Mutating a minibinder against a GDSL-type esterase

The target is a GDSL-type esterase/lipase family protein from Actinomycetes, possibly a single domain of it: MPARLKKVRQDYDRMLEVLHERAPHAKILAVGHPTVIPRDTSSCDFGDLTQFGTITQGNLERLRDDVLEPLNKAISDSTGTQDAADFVDIHASSRNHSVCDDSKWVEGFVTLPDRLSFVHPNALGHRNAADHVEEAMLNTIS

The starting binder has 72 residues: MDWEKIFKLLDERKPKTDEEVAKALAEILRERGVLVIPLYVKGKQHGIHFIEPDGGLFNIILPYKSEKDLRN

Predicted starting complex, target first:
Amino acid sequence: MPARLKKVRQDYDRMLEVLHERAPHAKILAVGHPTVIPRDTSSCDFGDLTQFGTITQGNLERLRDDVLEPLNKAISDSTGTQDAADFVDIHASSRNHSVCDDSKWVEGFVTLPDRLSFVHPNALGHRNAADHVEEAMLNTIS
Amino acid sequence: MDWEKIFKLLDERKPKTDEEVAKALAEILRERGVLVIPLYVKGKQHGIHFIEPDGGLFNIILPYKSEKDLRN
Repeated sequence: MPARLKKVRQDYDRMLEVLHERAPHAKILAVGHPTVIPRDTSSCDFGDLTQFGTITQGNLERLRDDVLEPLNKAISDSTGTQDAADFVDIHASSRNHSVCDDSKWVEGFVTLPDRLSFVHPNALGHRNAADHVEEAMLNTIS
Repeated sequence: MDWEKIFKLLDERKPKTDEEVAKALAEILRERGVLVIPLYVKGKQHGIHFIEPDGGLFNIILPYKSEKDLRN
């Protein structure tokens, strides 16, 4: 996984550099991903196919800590290297809206039965993301 | 996603303004199956919004000012 995270970071750095070189007056807003896995995984119903199915609590925590949060951090760190880019954080605002929360903003496995791409924002999650993006845009173009 | 190929295709289009870059990039990405949505403020396009093709949770938004707006 660390080699894949390094590749993601390198790709982001290069993408931001080229976008700025080609569009020097444009702002780049990189939108992070929302909270998917809660900080307290004891709130999850393990075995529930509408959440994370048979993934163990320990493996779920490893996915959160070693893959999802570092991926989000890599994007945030990459935008920090480019003055023309800003990171739009939707993780903090959604921390109580994980797959395991009653008021979820992301869907678990069974809703879309394919690989890890199952986990995606629902309508409420998209609304929260859109609100944060709008705020960032208004700050950028004002 | 193969961003180096995308950037080569962008350069072949020889865009001259930020707006032309965004529009050319949108066309290239759409041909590759990427969801690209025009970004409007007060009925005027001020950017593009695109979602990576693997259906990931990230979005890149490229707000720009048109050349007309920059002349002021």

The site combines helical target residues, including Met15, Arg22 and Met137, with the Ala23 to Ala26 loop and the Lys27 to Val31 strand. The binder presents its first two helices and pairs its third strand with the target's. Every structure and binding effect here is computed, not measured.

All mutations are in the binder. Each design is built on and compared with the reference, the best so far, initially the starting binder.

What does the loop mutation p.Glu52Asp do?

Result: It is predicted to strengthen binding, and this design becomes the reference. Glu52 only grazes target Tyr12, and the shorter Asp52 keeps the charge but has no stable target contact. No new interaction explains the gain.

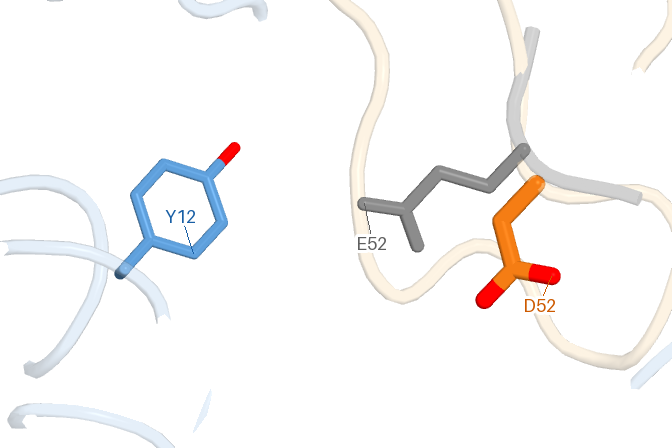
p.Glu52Asp near target Tyr12, with the old side chain gray, the new one orange and target residues blue. Here and below, any dashes link polar atoms that lie close in one sampled model; the text follows the consensus of the predictions, so the two can differ.

What follows from p.Phe50Glu in the second strand?

Result: Computed binding falls sharply, and the reference stands. Phe50 has no lasting target contact, yet with Glu50 the binder cannot be placed reliably. Replacing an aromatic ring with a charge may disturb the binder's own hydrophobic packing.

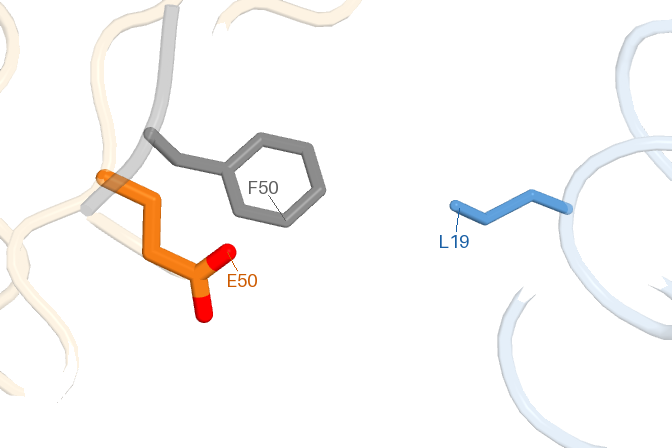
p.Phe50Glu and target Leu19, with the variant laid onto the earlier pose.

How does p.His46Met, in the second strand, fare with the loop mutation p.Gly56Gln?

Result: The predicted effect is negative, so neither is kept. Met46 reaches target Met137, where His46 had no steady partner. However, Gly56's backbone hydrogen bond to target His33 disappears, Gln56 merely brushes Tyr12, His33 and Leu71, and binder Phe58 leaves Tyr12. The loop may need glycine's flexibility, though the mutations are not separated.

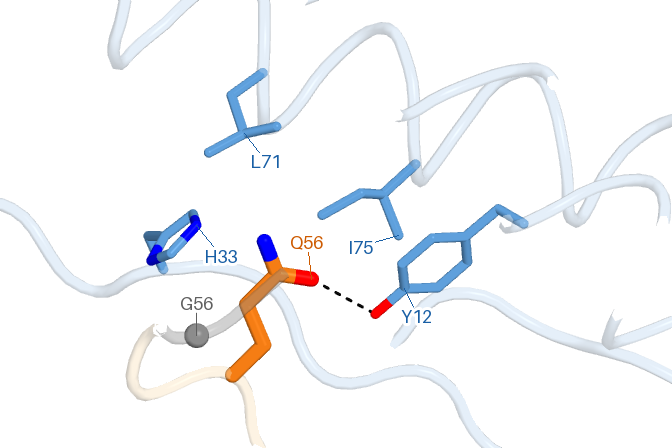
p.Gly56Gln with target Tyr12, His33, Leu71 and Ile75.

What happens with p.Asp18Asn in the second helix and p.Leu62Ala in the third strand?

Result: Predicted binding is much weaker, with no dependable pose, and both are dropped. In the reference, Asp18 lies against target Ala23 and His25 and hydrogen-bonds to the backbone of His25 and Ala26, while Leu62 rests on Ala26. Losing either the charge or the hydrophobic bulk could loosen the hold on this target loop.

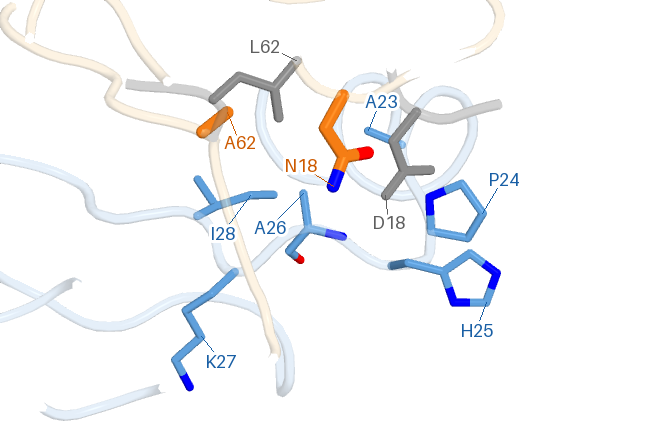
p.Asp18Asn and p.Leu62Ala beside target Ala23 to Ile28.

What comes of pairing p.Trp3Phe in the first helix with p.Asn59Trp in the third strand?

Result: Computed binding goes down, and the reference is unchanged. Phe3 retains Trp3's contact with target Met15 and adds Asp11. Trp59 still touches target Val31 but lacks Asn59's backbone hydrogen bond to it, and the binder shifts. New contacts with target Glu134 and Met137 apparently do not compensate; the bulky indole may disrupt strand pairing.

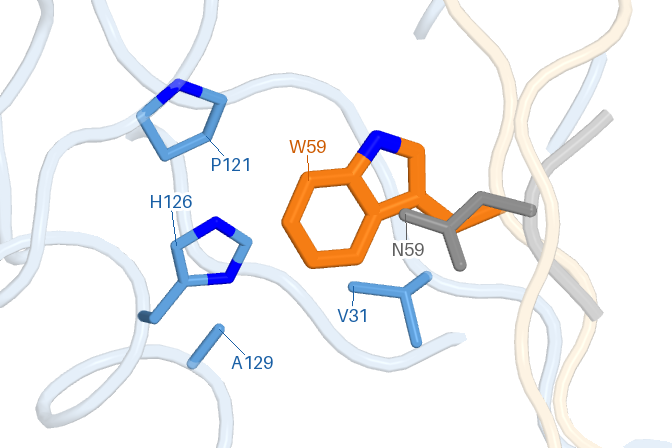
p.Asn59Trp with target Val31, Pro121, His126 and Ala129.

What is the effect of p.Leu25Lys in the second helix?

Result: It is predicted to weaken binding greatly and is discarded. Leu25 has only glancing contact with target Leu19, but Lys25 leaves the binder's placement uncertain. A charge is probably ill suited to this hydrophobic spot, which may also support the binder's fold.

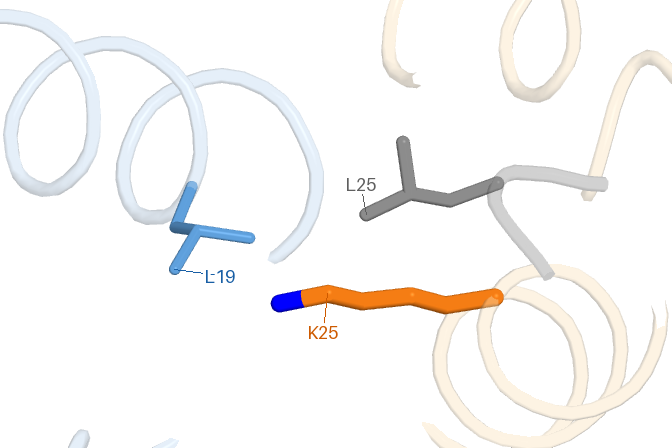
p.Leu25Lys near target Leu19.

How do the loop mutation p.Leu57Glu and the third-strand mutation p.Ile60Val act together?

Result: Computed binding is about the same, so the reference stays. Glu57 keeps Leu57's contact with target Val8, loses Leu71 and forms a salt bridge with Arg4. Val60, a carbon smaller than isoleucine, holds target Tyr12 and Met15 but not Ala30, and binder Leu62 loses Ala26. The salt bridge may offset reduced packing, or each change may matter little.

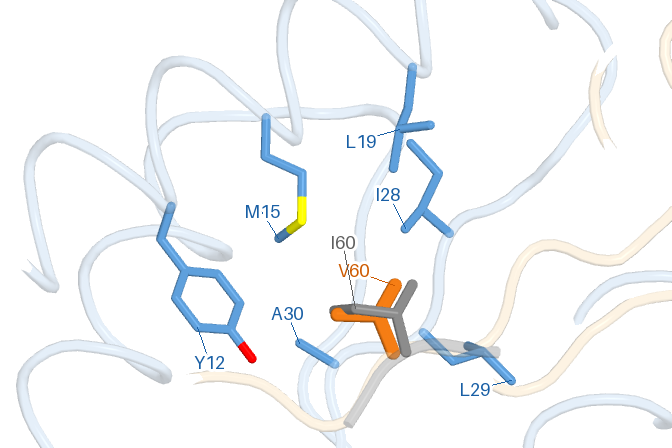
p.Ile60Val with target Tyr12, Met15, Leu19 and Ile28 to Ala30.

What about p.Leu10Phe in the first helix with p.Gly55Ala in a loop?

Result: The pair lowers predicted binding and is set aside. Phe10 leans on target Arg22 as Leu10 does, and Ala55 skims Val8 and Leu71, where glycine had no steady contact. The binder shifts, gaining contact with target Ile141 while its Leu57 and Phe58 leave Val8 and Met15. Either addition of bulk could be responsible.

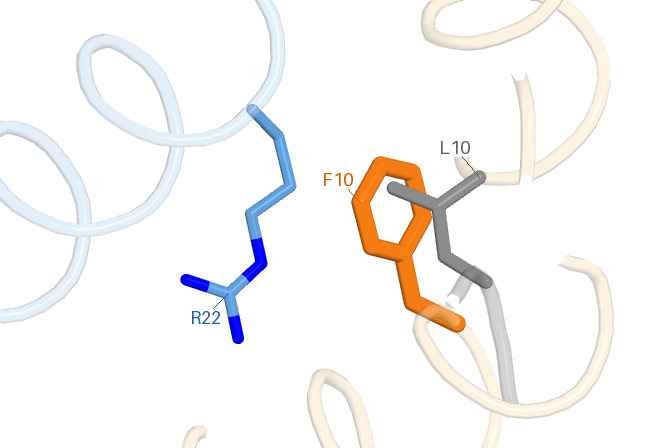
p.Leu10Phe beside target Arg22.

What results from p.Val21Ala in the second helix plus p.Asp54Glu in a loop?

Result: The predicted effect is strongly negative, no reliable pose emerges, and neither is retained. Val21 sits against target Arg22 and Ala23, whereas Asp54 hardly reaches Ser117. Removing valine's hydrophobic branches seems the likelier cause, but the pair cannot establish that.

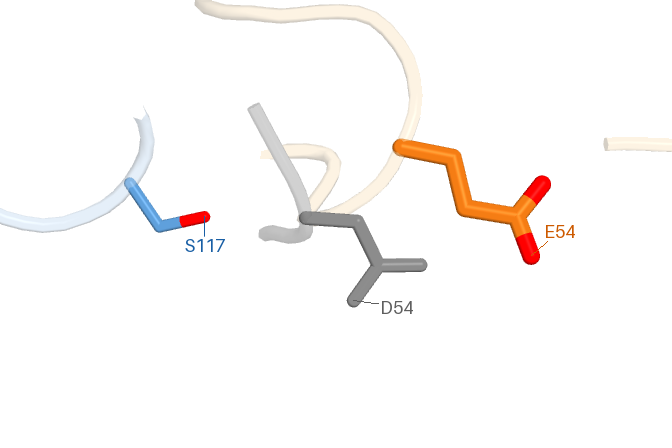
p.Asp54Glu and target Ser117, with the variant laid onto the earlier pose.

How does the binder respond to the helix mutations p.Asp11Gln and p.Val21Trp?

Result: Computed binding drops steeply, the pose becomes uncertain, and the reference remains. Neutral glutamine cannot reproduce Asp11's salt bridge with target Arg22, and tryptophan may overcrowd Val21's place against Arg22 and Ala23. Both smaller and larger residues at position 21 accompany large losses, though never as lone mutations.

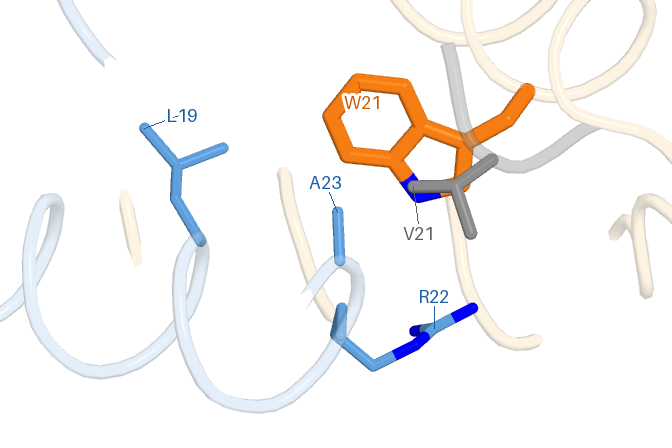
p.Val21Trp with target Leu19, Arg22 and Ala23.

What do p.Asp54Ala in a loop and p.Ile61Phe in the third strand produce?

Result: They are predicted to weaken binding and are not adopted. Ala54 gives up a marginal contact with target Ser117. Ile61 forms a backbone hydrogen bond with target Leu29 and nestles against Leu29, Val133 and Met137. Phe61 bonds to Lys27 instead and keeps only the Met137 packing as the binder moves. The ring may be too large for the original strand alignment.

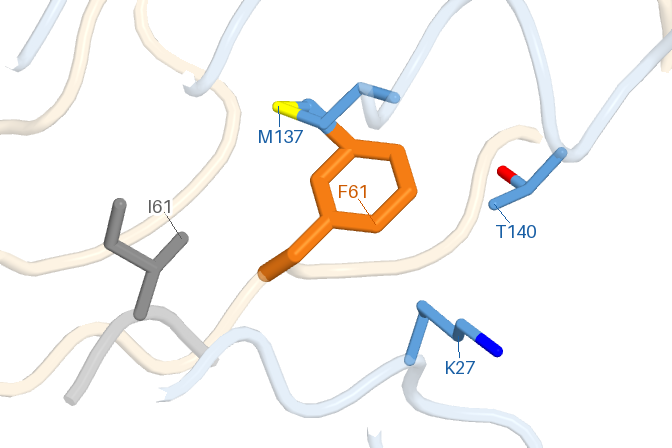
p.Ile61Phe with target Lys27, Met137 and Thr140, the old binder laid onto the new pose.

What does p.Asp18Gln do by itself?

Result: Predicted binding weakens substantially, so Asp18 stays. Gln18 still touches target Ala23 but loses the His25 packing and the hydrogen bonds to the His25 and Ala26 backbone. Binder Phe58 and Ile61 also lose target Met15 and Met137. A short, charged carboxylate probably suits this loop's backbone NH groups better than an amide, consistent with the earlier asparagine design.

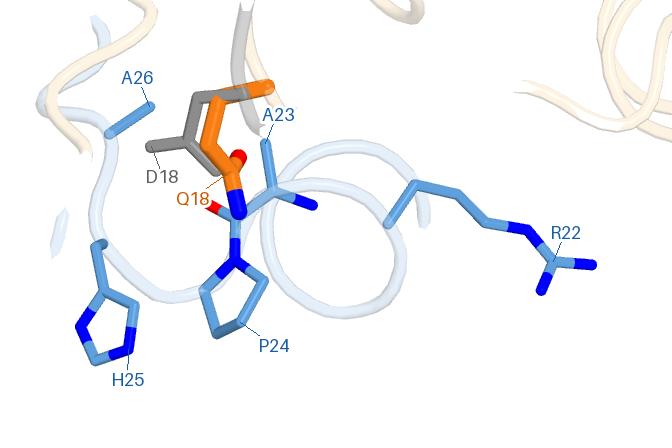
p.Asp18Gln beside target Arg22 to Ala26.

How does p.Tyr64Met, just beyond the third strand, affect the complex?

Result: Computed binding goes down a long way, and the mutation is dropped. Tyr64 has no stable target contact, and Met64 only brushes Met137 and Ile141. The pose moves, taking binder Ile60 off target Tyr12 and Leu57 off Val8. Tyrosine may brace the binder internally; its target contacts offer no explanation.

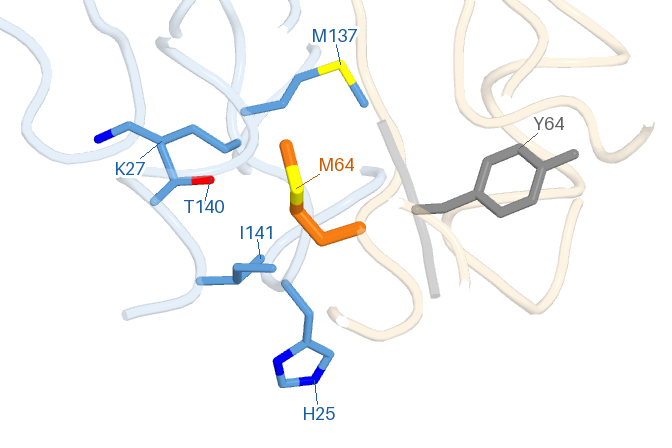
p.Tyr64Met with target His25, Lys27, Met137, Thr140 and Ile141.

What happens when p.Asp2Asn, near the N terminus, joins p.Pro63Val in the third strand?

Result: The predicted effect is positive, and both enter the reference. Position 2 has no steady target contact either way. Pro63 rests on target Lys27 and Thr140; Val63 forms a backbone hydrogen bond with Lys27 and packs against Leu29, Met137 and Thr140. Valine favors strands and has the backbone NH that proline lacks, so extended pairing is a plausible cause, although Asn2 may contribute.

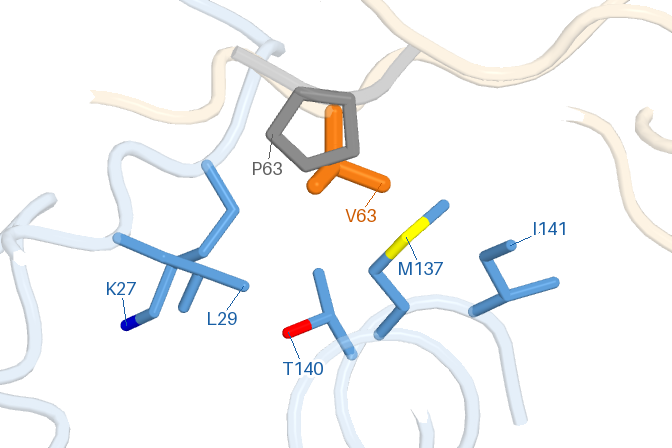
p.Pro63Val with target Lys27, Leu29, Met137, Thr140 and Ile141.

On this reference, what is the effect of p.Asp18Asn with p.Leu62Glu?

Result: Computed binding is far lower, with no trustworthy pose, and neither is carried forward. Asn18 again removes the charge that faces the backbone of target His25 and Ala26, while Glu62 puts a charge where leucine meets Ala26. Since both Leu62 replacements accompany Asn18, their own cost is unknown.

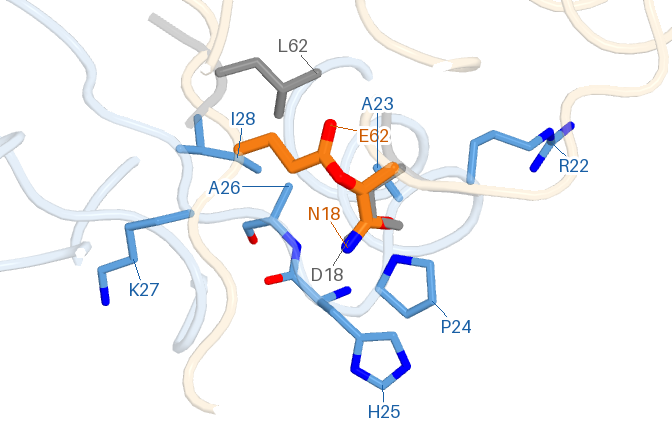
p.Asp18Asn and p.Leu62Glu with target Arg22 to Ile28, the variant laid onto the earlier pose.

How do p.Asn59His and p.Ile60Val, neighbors in the third strand, compare with the reference?

Result: The predicted effect is roughly neutral, and the reference holds. Unlike Trp59, His59 preserves both the packing and the backbone hydrogen bond with target Val31. Val60 again keeps Tyr12 and Met15 while losing Ala30. Binder Ile61 gains Val31, and Phe58 loses Met15. Modest size changes seem tolerable here while the strands stay paired.

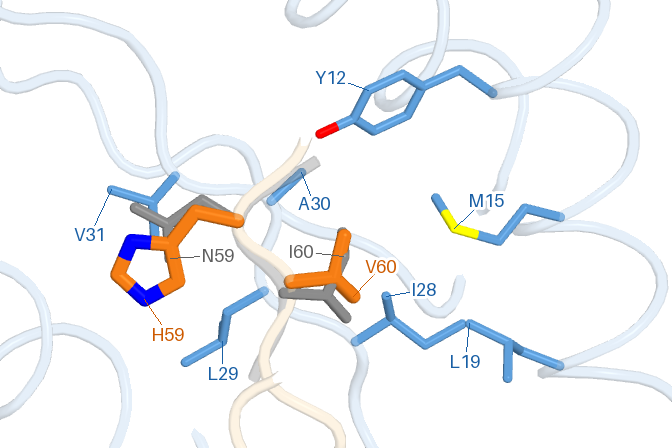
p.Asn59His and p.Ile60Val with target Tyr12, Met15, Leu19 and Ile28 to Val31.

What follows from p.Arg32Lys in the second helix with p.His46Tyr in the second strand?

Result: Computed binding goes up, and this design becomes the reference. Neither Arg32 nor Lys32 holds a target contact. His46, now touching target Ile141, gives way to a tyrosine lying on Met137. Binder Phe7 moves from target Leu19 to Met15, while Leu39 and Val41 lose Met137 and Ile141. An aromatic ring against methionine may help, but it is not isolated, and Met46 reached the same residue in a design predicted to be weaker.

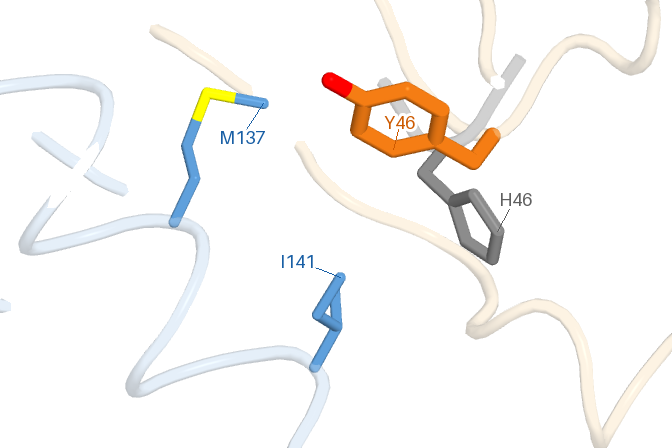
p.His46Tyr with target Met137 and Ile141.

The best design overall carries p.Asp2Asn, p.Arg32Lys, p.His46Tyr, p.Glu52Asp and p.Pro63Val. It has a confidently modelled interface and is predicted to bind much more strongly than the start.

Its sequence is: MNWEKIFKLLDERKPKTDEEVAKALAEILREKGVLVIPLYVKGKQYGIHFIDPDGGLFNIILVYKSEKDLRN

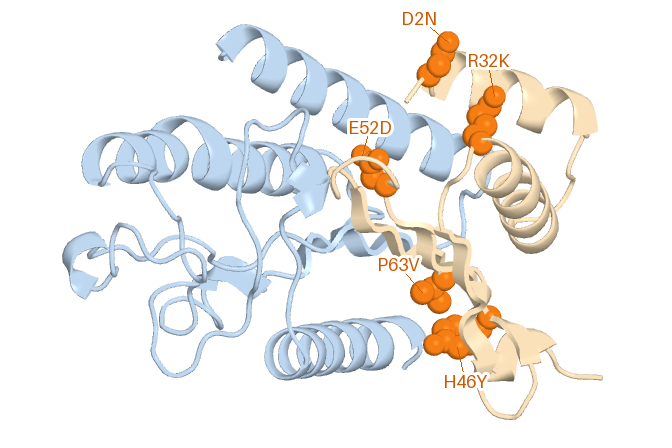
The final complex, with the target pale blue, the binder pale orange and side chains differing from the start as orange spheres.

For this target, the predictions favor a binder strand whose positions 59, 61 and 63 hydrogen-bond to the backbone of target Val31, Leu29 and Lys27. Asparagine or histidine fits at 59, isoleucine at 61 and valine at 63, with isoleucine or valine at 60 facing target Tyr12 and Met15. The best-supported interface requirement is aspartate at binder position 18, against the backbone of target His25 and Ala26.

The favored design also surrounds target Arg22 with Leu10, Asp11 and Val21, and pairs Glu4 with target Arg14. It covers target Met15 with Trp3, Phe7 and Phe58, and places Leu62 on Ala26, Tyr46 on Met137 and Gly56 by His33. These choices rest on modelled contacts or paired mutations, so they are less certain.

The predictions argue against amides at binder position 18, charges replacing Leu25 or Phe50, and methionine replacing Tyr64, even though those last three residues have little target contact. More tentatively, they disfavor large rings at 59 and 61, size changes at 21 and replacing the loop glycines at 55 and 56.